# Swapping side chains on a PRAI minibinder

Target, a bacterial N-(5'phosphoribosyl) anthranilate isomerase (PRAI) domain-containing protein: MHLCDGGFLGFIRGEHDILDLMSGFQRIQLNLKFGDVEGRYDPAELVARVRENPQHQFIIQYTKDKAGLLPLLSDVPNHAVLFDESAGRGISPDSWDAPLSGHFCGYAGGMNPDNVQNNIDMIEKVANGHTTWIDMETGVRTDDHFDLDKVRRVLKIAAPYIAP

Starting binder, 80 residues: MEIIIKKGKNAVLKIVLEKKSYYDPEEDEEVEYYDVDVDAFQDLFEGIHLIINVSASGSYYEDEGLPFSIDEAIEIVKEN

A model of the two together, with the target as the first chain:
Amino acid sequence: MHLCDGGFLGFIRGEHDILDLMSGFQRIQLNLKFGDVEGRYDPAELVARVRENPQHQFIIQYTKDKAGLLPLLSDVPNHAVLFDESAGRGISPDSWDAPLSGHFCGYAGGMNPDNVQNNIDMIEKVANGHTTWIDMETGVRTDDHFDLDKVRRVLKIAAPYIAP
Amino acid sequence: MEIIIKKGKNAVLKIVLEKKSYYDPEEDEEVEYYDVDVDAFQDLFEGIHLIINVSASGSYYEDEGLPFSIDEAIEIVKEN
Repeated sequence: MHLCDGGFLGFIRGEHDILDLMSGFQRIQLNLKFGDVEGRYDPAELVARVRENPQHQFIIQYTKDKAGLLPLLSDVPNHAVLFDESAGRGISPDSWDAPLSGHFCGYAGGMNPDNVQNNIDMIEKVANGHTTWIDMETGVRTDDHFDLDKVRRVLKIAAPYIAP
Repeated sequence: MEIIIKKGKNAVLKIVLEKKSYYDPEEDEEVEYYDVDVDAFQDLFEGIHLIINVSASGSYYEDEGLPFSIDEAIEIVKEN
């Protein structure tokens, strides 16, 4: 589940309707790079809201300008970090950063069934044996609908990277 | 709210369906629809180095149905 804009700010404020909407999801992505939320929240309140909801894992959408947030989360067991390097043109970046030490890290940006093999190969090289995840949403859609044929292709391509 | 969880060999499908309604004063009727969130992900197993997460969300009128088959999604997870 993704929280952005008013949804993100409602989470920070502890709004009951936002907290109810989060029920039924284990992983909640906090989209800090979209919408006009810069300067409209206190990072200490973000950390408090994440800590207060241990039933969820909160994924911090990471960009380099948000690097100052990560030390505040270092002792919060239910956080994860997502590198989202979308180029805005539906293509993946040429390279991926290594996972951040002490954080559970994942990768998103421009991934689809046609490029996921190459992206997995690049990520595996930088992950250096650490467990990671990849995430895609628009890359498995056709006409803004969930495309099960694309999902099948991605899962089949990914299958060799899963230990028995 | 209805939550569907199906586990395959290495994959887990989770579908959250929330039935909602509003009153249409022009048609003098209650209109029903579903908010749908779908997650398909690899389950955490010992020795897994890569987890795959694919997701989608949308709202769909009840009389139009879902633009994908839940039964087909379950079969895909069972195959993986």

The binder's fourth strand pairs with target residues T132 to M136, while its helix lies against target L148 and R152. All structures and outcomes here are computed, not measured. Each candidate alters the running best, initially the starting binder.

## Candidate 1

Problem: How do D39->E, I48->G, I52->V and N53->I affect the bound state?

Solution: They are predicted to stabilise it and are carried forward. In strand 4, I53 trades a hydrogen bond to target D135 for packing against target R27, W133 and D135, a surface that may suit a hydrophobic side chain. V52 shifts from target L155 and A158 toward I162. Loop residue G48 keeps its backbone bond, and E39 makes no steady contact. No swap can be credited alone.

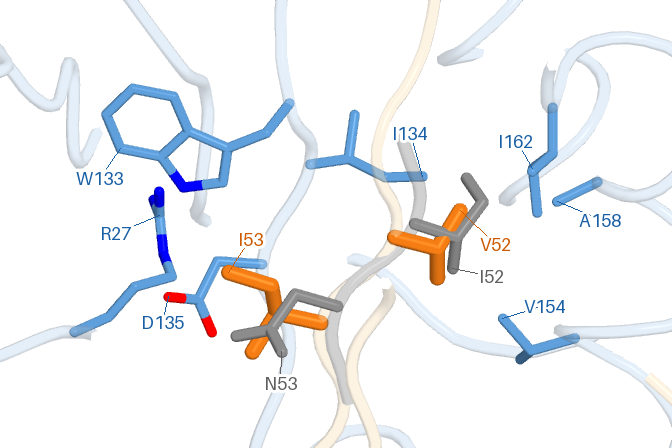
N53->I and I52->V near target R27, W133, I134 and I162, with old side chains gray, new ones orange and target residues blue. Only one of the repeated predictions is pictured each time, with dashes for its possible hydrogen bonds; the text follows the consensus of the predictions, so the two can differ.

## Candidate 2

Problem: True or false: F45->E with V54->L strengthens binding.

Solution: True, predicted binding improves, and both are kept. L54 leaves target F146 but reaches V154 and L155, plausibly filling this hydrophobic pocket better. In the loop, E45 gains a backbone bond to target I162.

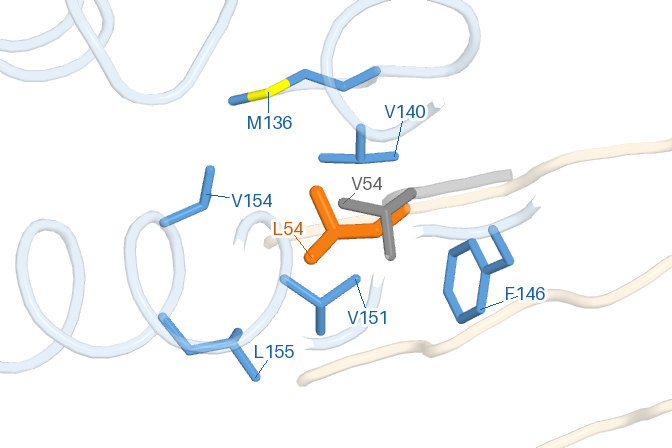
V54->L among target M136, V140, V151, V154 and L155.

## Candidate 3

Problem: Are I3->R, E39->Y, S55->M and E72->I bad news for binding?

Solution: Yes, the prediction is far worse, so they are dropped. No reliable complex emerges, leaving the cause unclear. In the running best, binder E39 and E72 form salt bridges with target R27 and R152, which uncharged replacements cannot make.

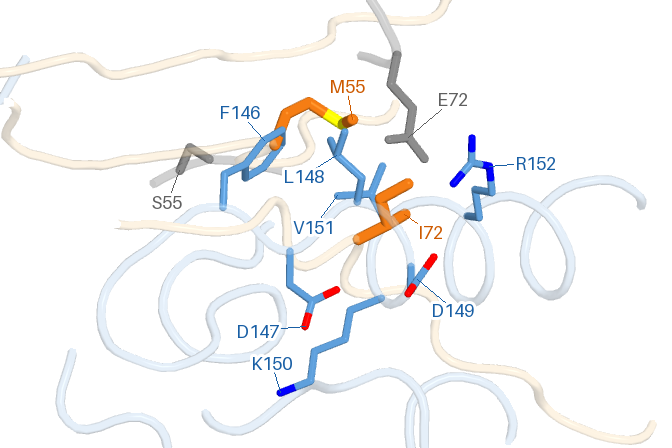
E72->I and S55->M, laid onto the earlier pose, with target F146, L148 and R152.

## Candidate 4

Problem: Is the Q42->F, L54->P, S55->A variant predicted to improve on the running best?

Solution: No, it is a large step backward and is discarded. Its placement is uncertain. Proline lacks a backbone NH and may distort the pairing strand, besides removing leucine from its pocket.

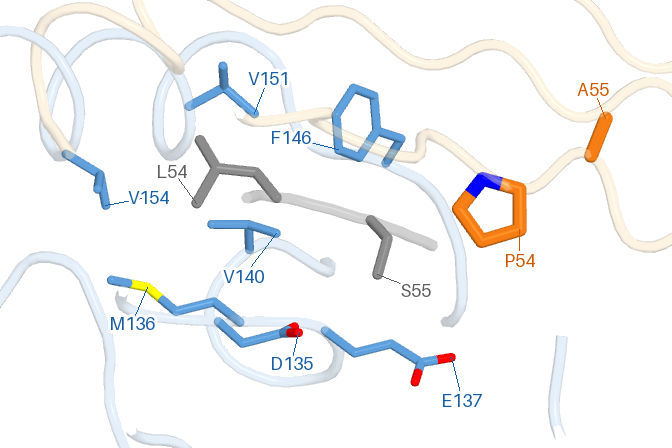
L54->P and S55->A, laid onto the earlier pose, near target M136, V140 and V151.

## Candidate 5

Problem: If Q42->M, D43->E and I76->N were made, would binding suffer?

Solution: Yes, predicted binding suffers badly, and none is kept. Contacts at binder positions 42 and 43 are unchanged. In the helix, N76 replaces packing against target L148 with a hydrogen bond to its backbone, and binder E72 loses its salt bridge. A polar residue may suit this patch poorly.

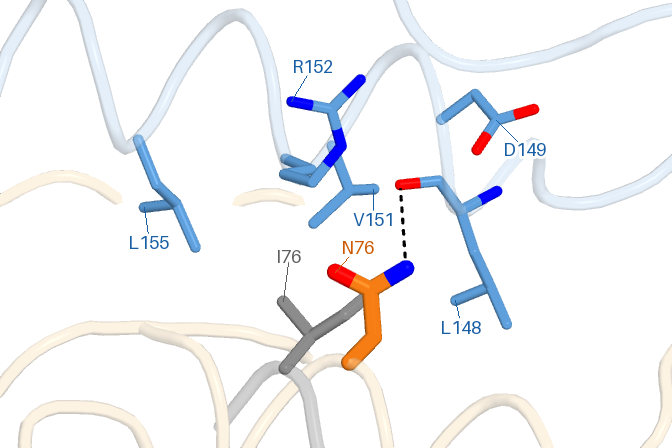
I76->N beside target L148 and R152.

## Candidate 6

Problem: How do I53->L and E72->Y affect the bound state?

Solution: They are predicted to destabilise it greatly and are dropped. The model cannot place this binder reliably, so new contacts are unknown. Leucine changes the shape that met target W133, and tyrosine removes the charge facing target R152.

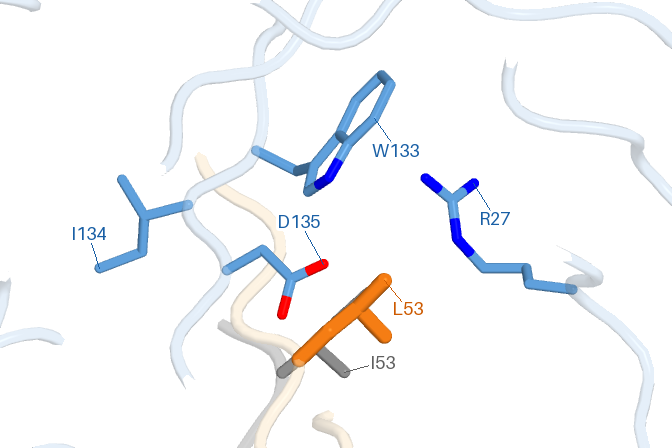
I53->L near target R27, W133 and D135.

## Candidate 7

Problem: True or false: I53->W with S57->H strengthens binding.

Solution: False; predicted binding is essentially unchanged, so the running best stays. W53 exchanges target W133 for target I59 and keeps the backbone pairing, suggesting room for bulk here. H57, like serine, only grazes the target.

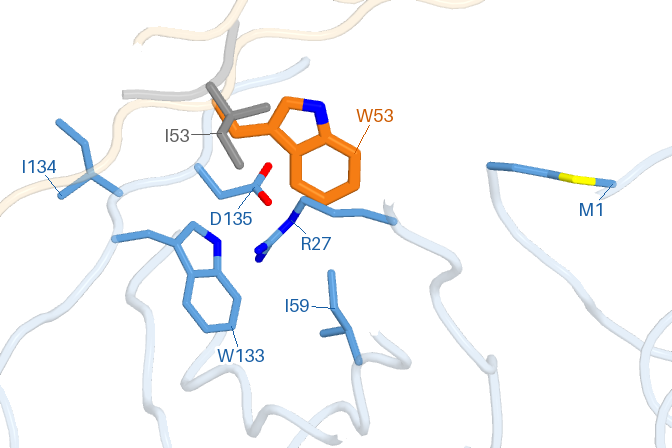
I53->W among target R27, I59, W133 and D135.

## Candidate 8

Problem: Are I53->M and E72->F bad news for binding?

Solution: Yes, the prediction is far worse, and both are rejected. M53 loses target W133. F72 still meets target L148 but gives up the R152 salt bridge, while binder A73 loses L148. Either swap could be responsible.

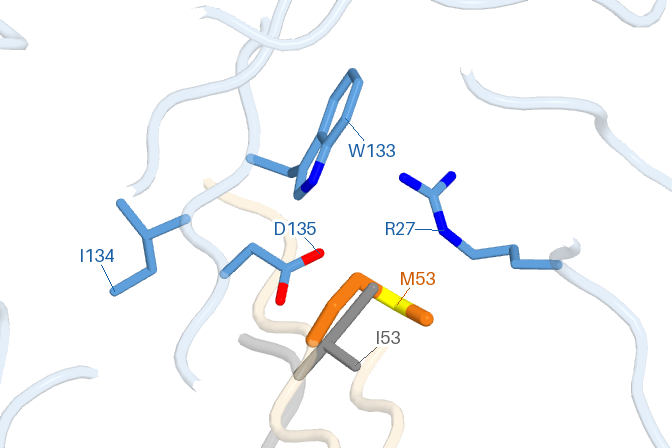
I53->M near target R27, W133 and D135.

## Candidate 9

Problem: Is the F41->D, P67->Q variant predicted to improve on the running best?

Solution: No, it falls far behind and is dropped. D41, in strand 3, gains a salt bridge to target R27. However, Q67 loses proline's contact with target H145, and binder K14 loses its bond to target G24. Proline may help shape its loop.

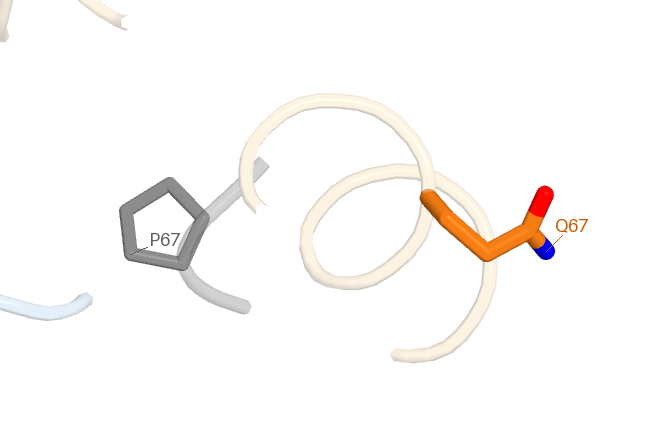
P67->Q, with the old binder laid onto the new pose and no target residue close enough to draw.

## Candidate 10

Problem: If E45->H, V52->I, E72->K and I76->V were made, would binding suffer?

Solution: No, it is predicted to hold steady, and the running best stays. H45 loses the backbone bond to target I162, K72 loses the salt bridge, and V76 loses target L148. I52 trades target L155 and I162 for V154 and A158, perhaps compensating. The salt bridge seems dispensable in this combination.

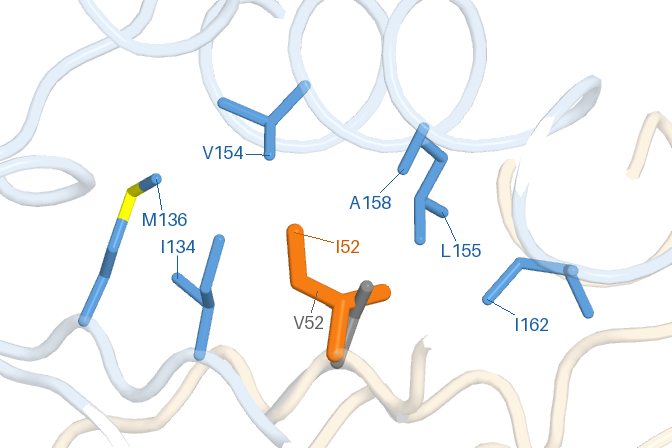
V52->I near target I134, V154 and A158.

## Candidate 11

Problem: How do K14->V and F68->M affect the bound state?

Solution: They are predicted to destabilise it greatly and are discarded. V14, in strand 2, loses lysine's hydrogen bond to the backbone of target G24. M68 still meets target F146 and L148, though a flexible chain may fit less snugly than a ring.

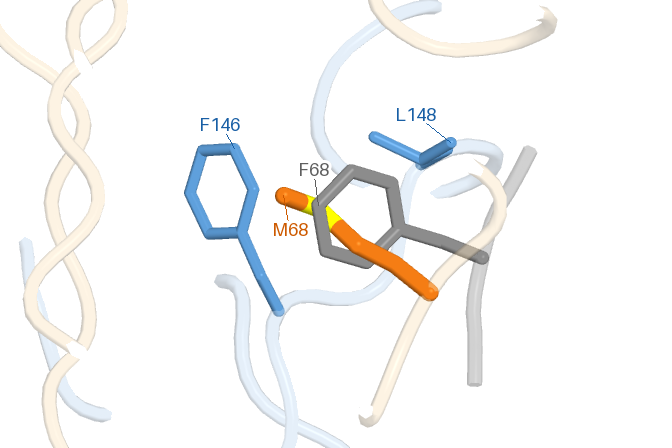
F68->M beside target F146 and L148.

## Candidate 12

Problem: True or false: V38->I, D43->W and E46->L together strengthen binding.

Solution: False; predicted binding is much weaker, and none is kept. I38 still meets target F146, and the two loop swaps add no packing. Nearby, binder E45 loses target I162 and A163, and binder H49 loses target E124, suggesting a disturbed loop.

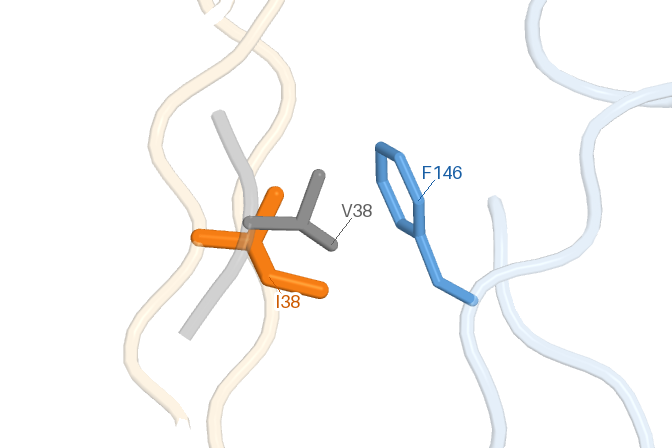
V38->I beside target F146.

## Candidate 13

Problem: Are I51->A and L54->I bad news for binding?

Solution: Yes, the prediction is worse, so both are dropped. A51 keeps its strand pairing but no longer reaches target F104, and I54 trades target M136 for F146. Poorer hydrophobic filling is a plausible cause.

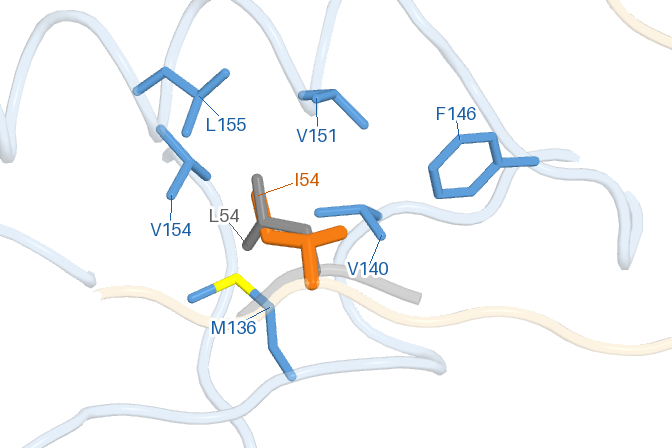
L54->I among target M136, V140, F146 and V151.

## Candidate 14

Problem: Is the Q42->V, A56->S, S57->K variant predicted to improve on the running best?

Solution: Yes, and it becomes the running best. K57, in strand 4, gains a hydrogen bond from its backbone to target R141. S56 keeps alanine's contacts. V42 meets target L155 and I162 as glutamine did, but may suit these nonpolar neighbours better.

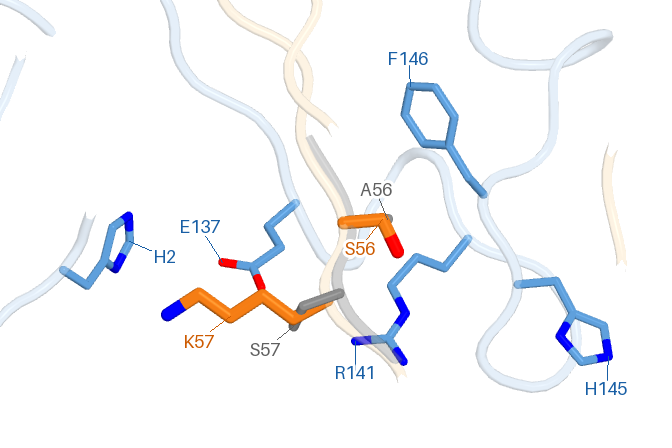
A56->S and S57->K near target E137, R141 and F146.

## Candidate 15

Problem: If F41->L, L44->A and L54->M were made, would binding suffer?

Solution: Yes, predicted binding suffers badly, and all are rejected. With no trustworthy pose, the cause is open. The swaps remove a ring from beside target R27, shorten a peripheral loop residue and put a more flexible chain at the pocket position.

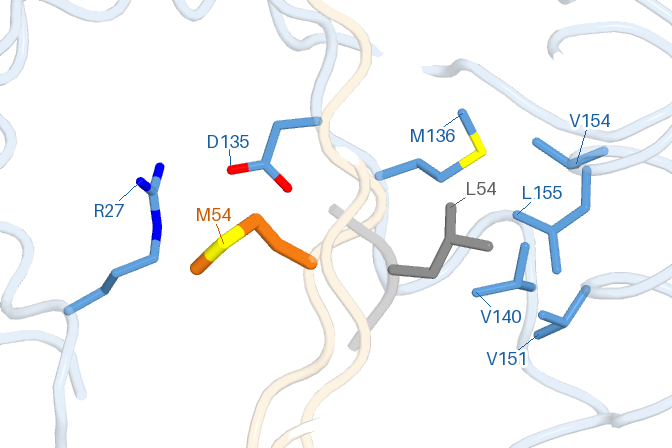
L54->M near target M136, V140, V151 and L155.

## Candidate 16

Problem: How do E39->P, K57->R, Y60->S and E75->D affect the bound state?

Solution: They are predicted to destabilise it greatly and are dropped. No dependable pose results. Proline may disrupt strand 3 and cannot form a salt bridge with target R27, while serine probably cannot replace tyrosine against target D144 and H145.

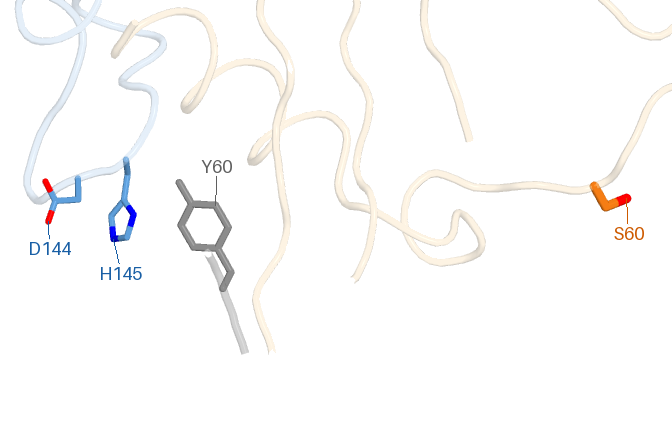
Y60->S, laid onto the earlier pose, near target D144 and H145.

## What this target wants

Candidate 14 is best overall, combining its swaps with those of candidates 1 and 2. It is predicted to bind far better than the start, with a confidently modelled interface.

Final binder: MEIIIKKGKNAVLKIVLEKKSYYDPEEDEEVEYYDVDVEAFVDLEEGGHLIVILSSKGSYYEDEGLPFSIDEAIEIVKEN

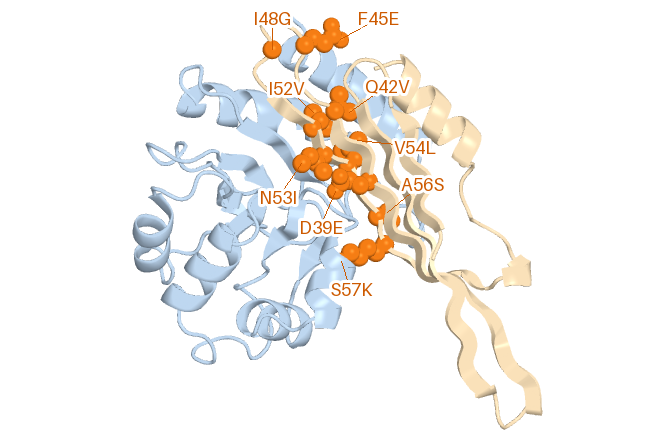
The final complex, with target pale blue, binder pale orange and side chains that differ from the start as orange spheres.

The predictions favor binder residues 49 to 55 pairing with target T132 to M136, with hydrophobic side chains at 50 to 54. Leucine at 54 suits the pocket around target M136, V151 and L155, and isoleucine at 51 reaches target F104. Position 52 appears to accept valine or isoleucine, and 53 isoleucine or tryptophan.

Around that strand, they favor nonpolar binder residues: V42 against target L155 and I162, P67 against target H145, and F68 and I76 against target L148. Binder K14, E39, K57 and Y60 supply polar contacts, as does E72, whose salt bridge appears optional.

Avoid proline in the interface strands, shrinking 51 or 60, a polar 76, and hydrophobic or aromatic residues at 72. Each came with other swaps, so these cautions remain inferences.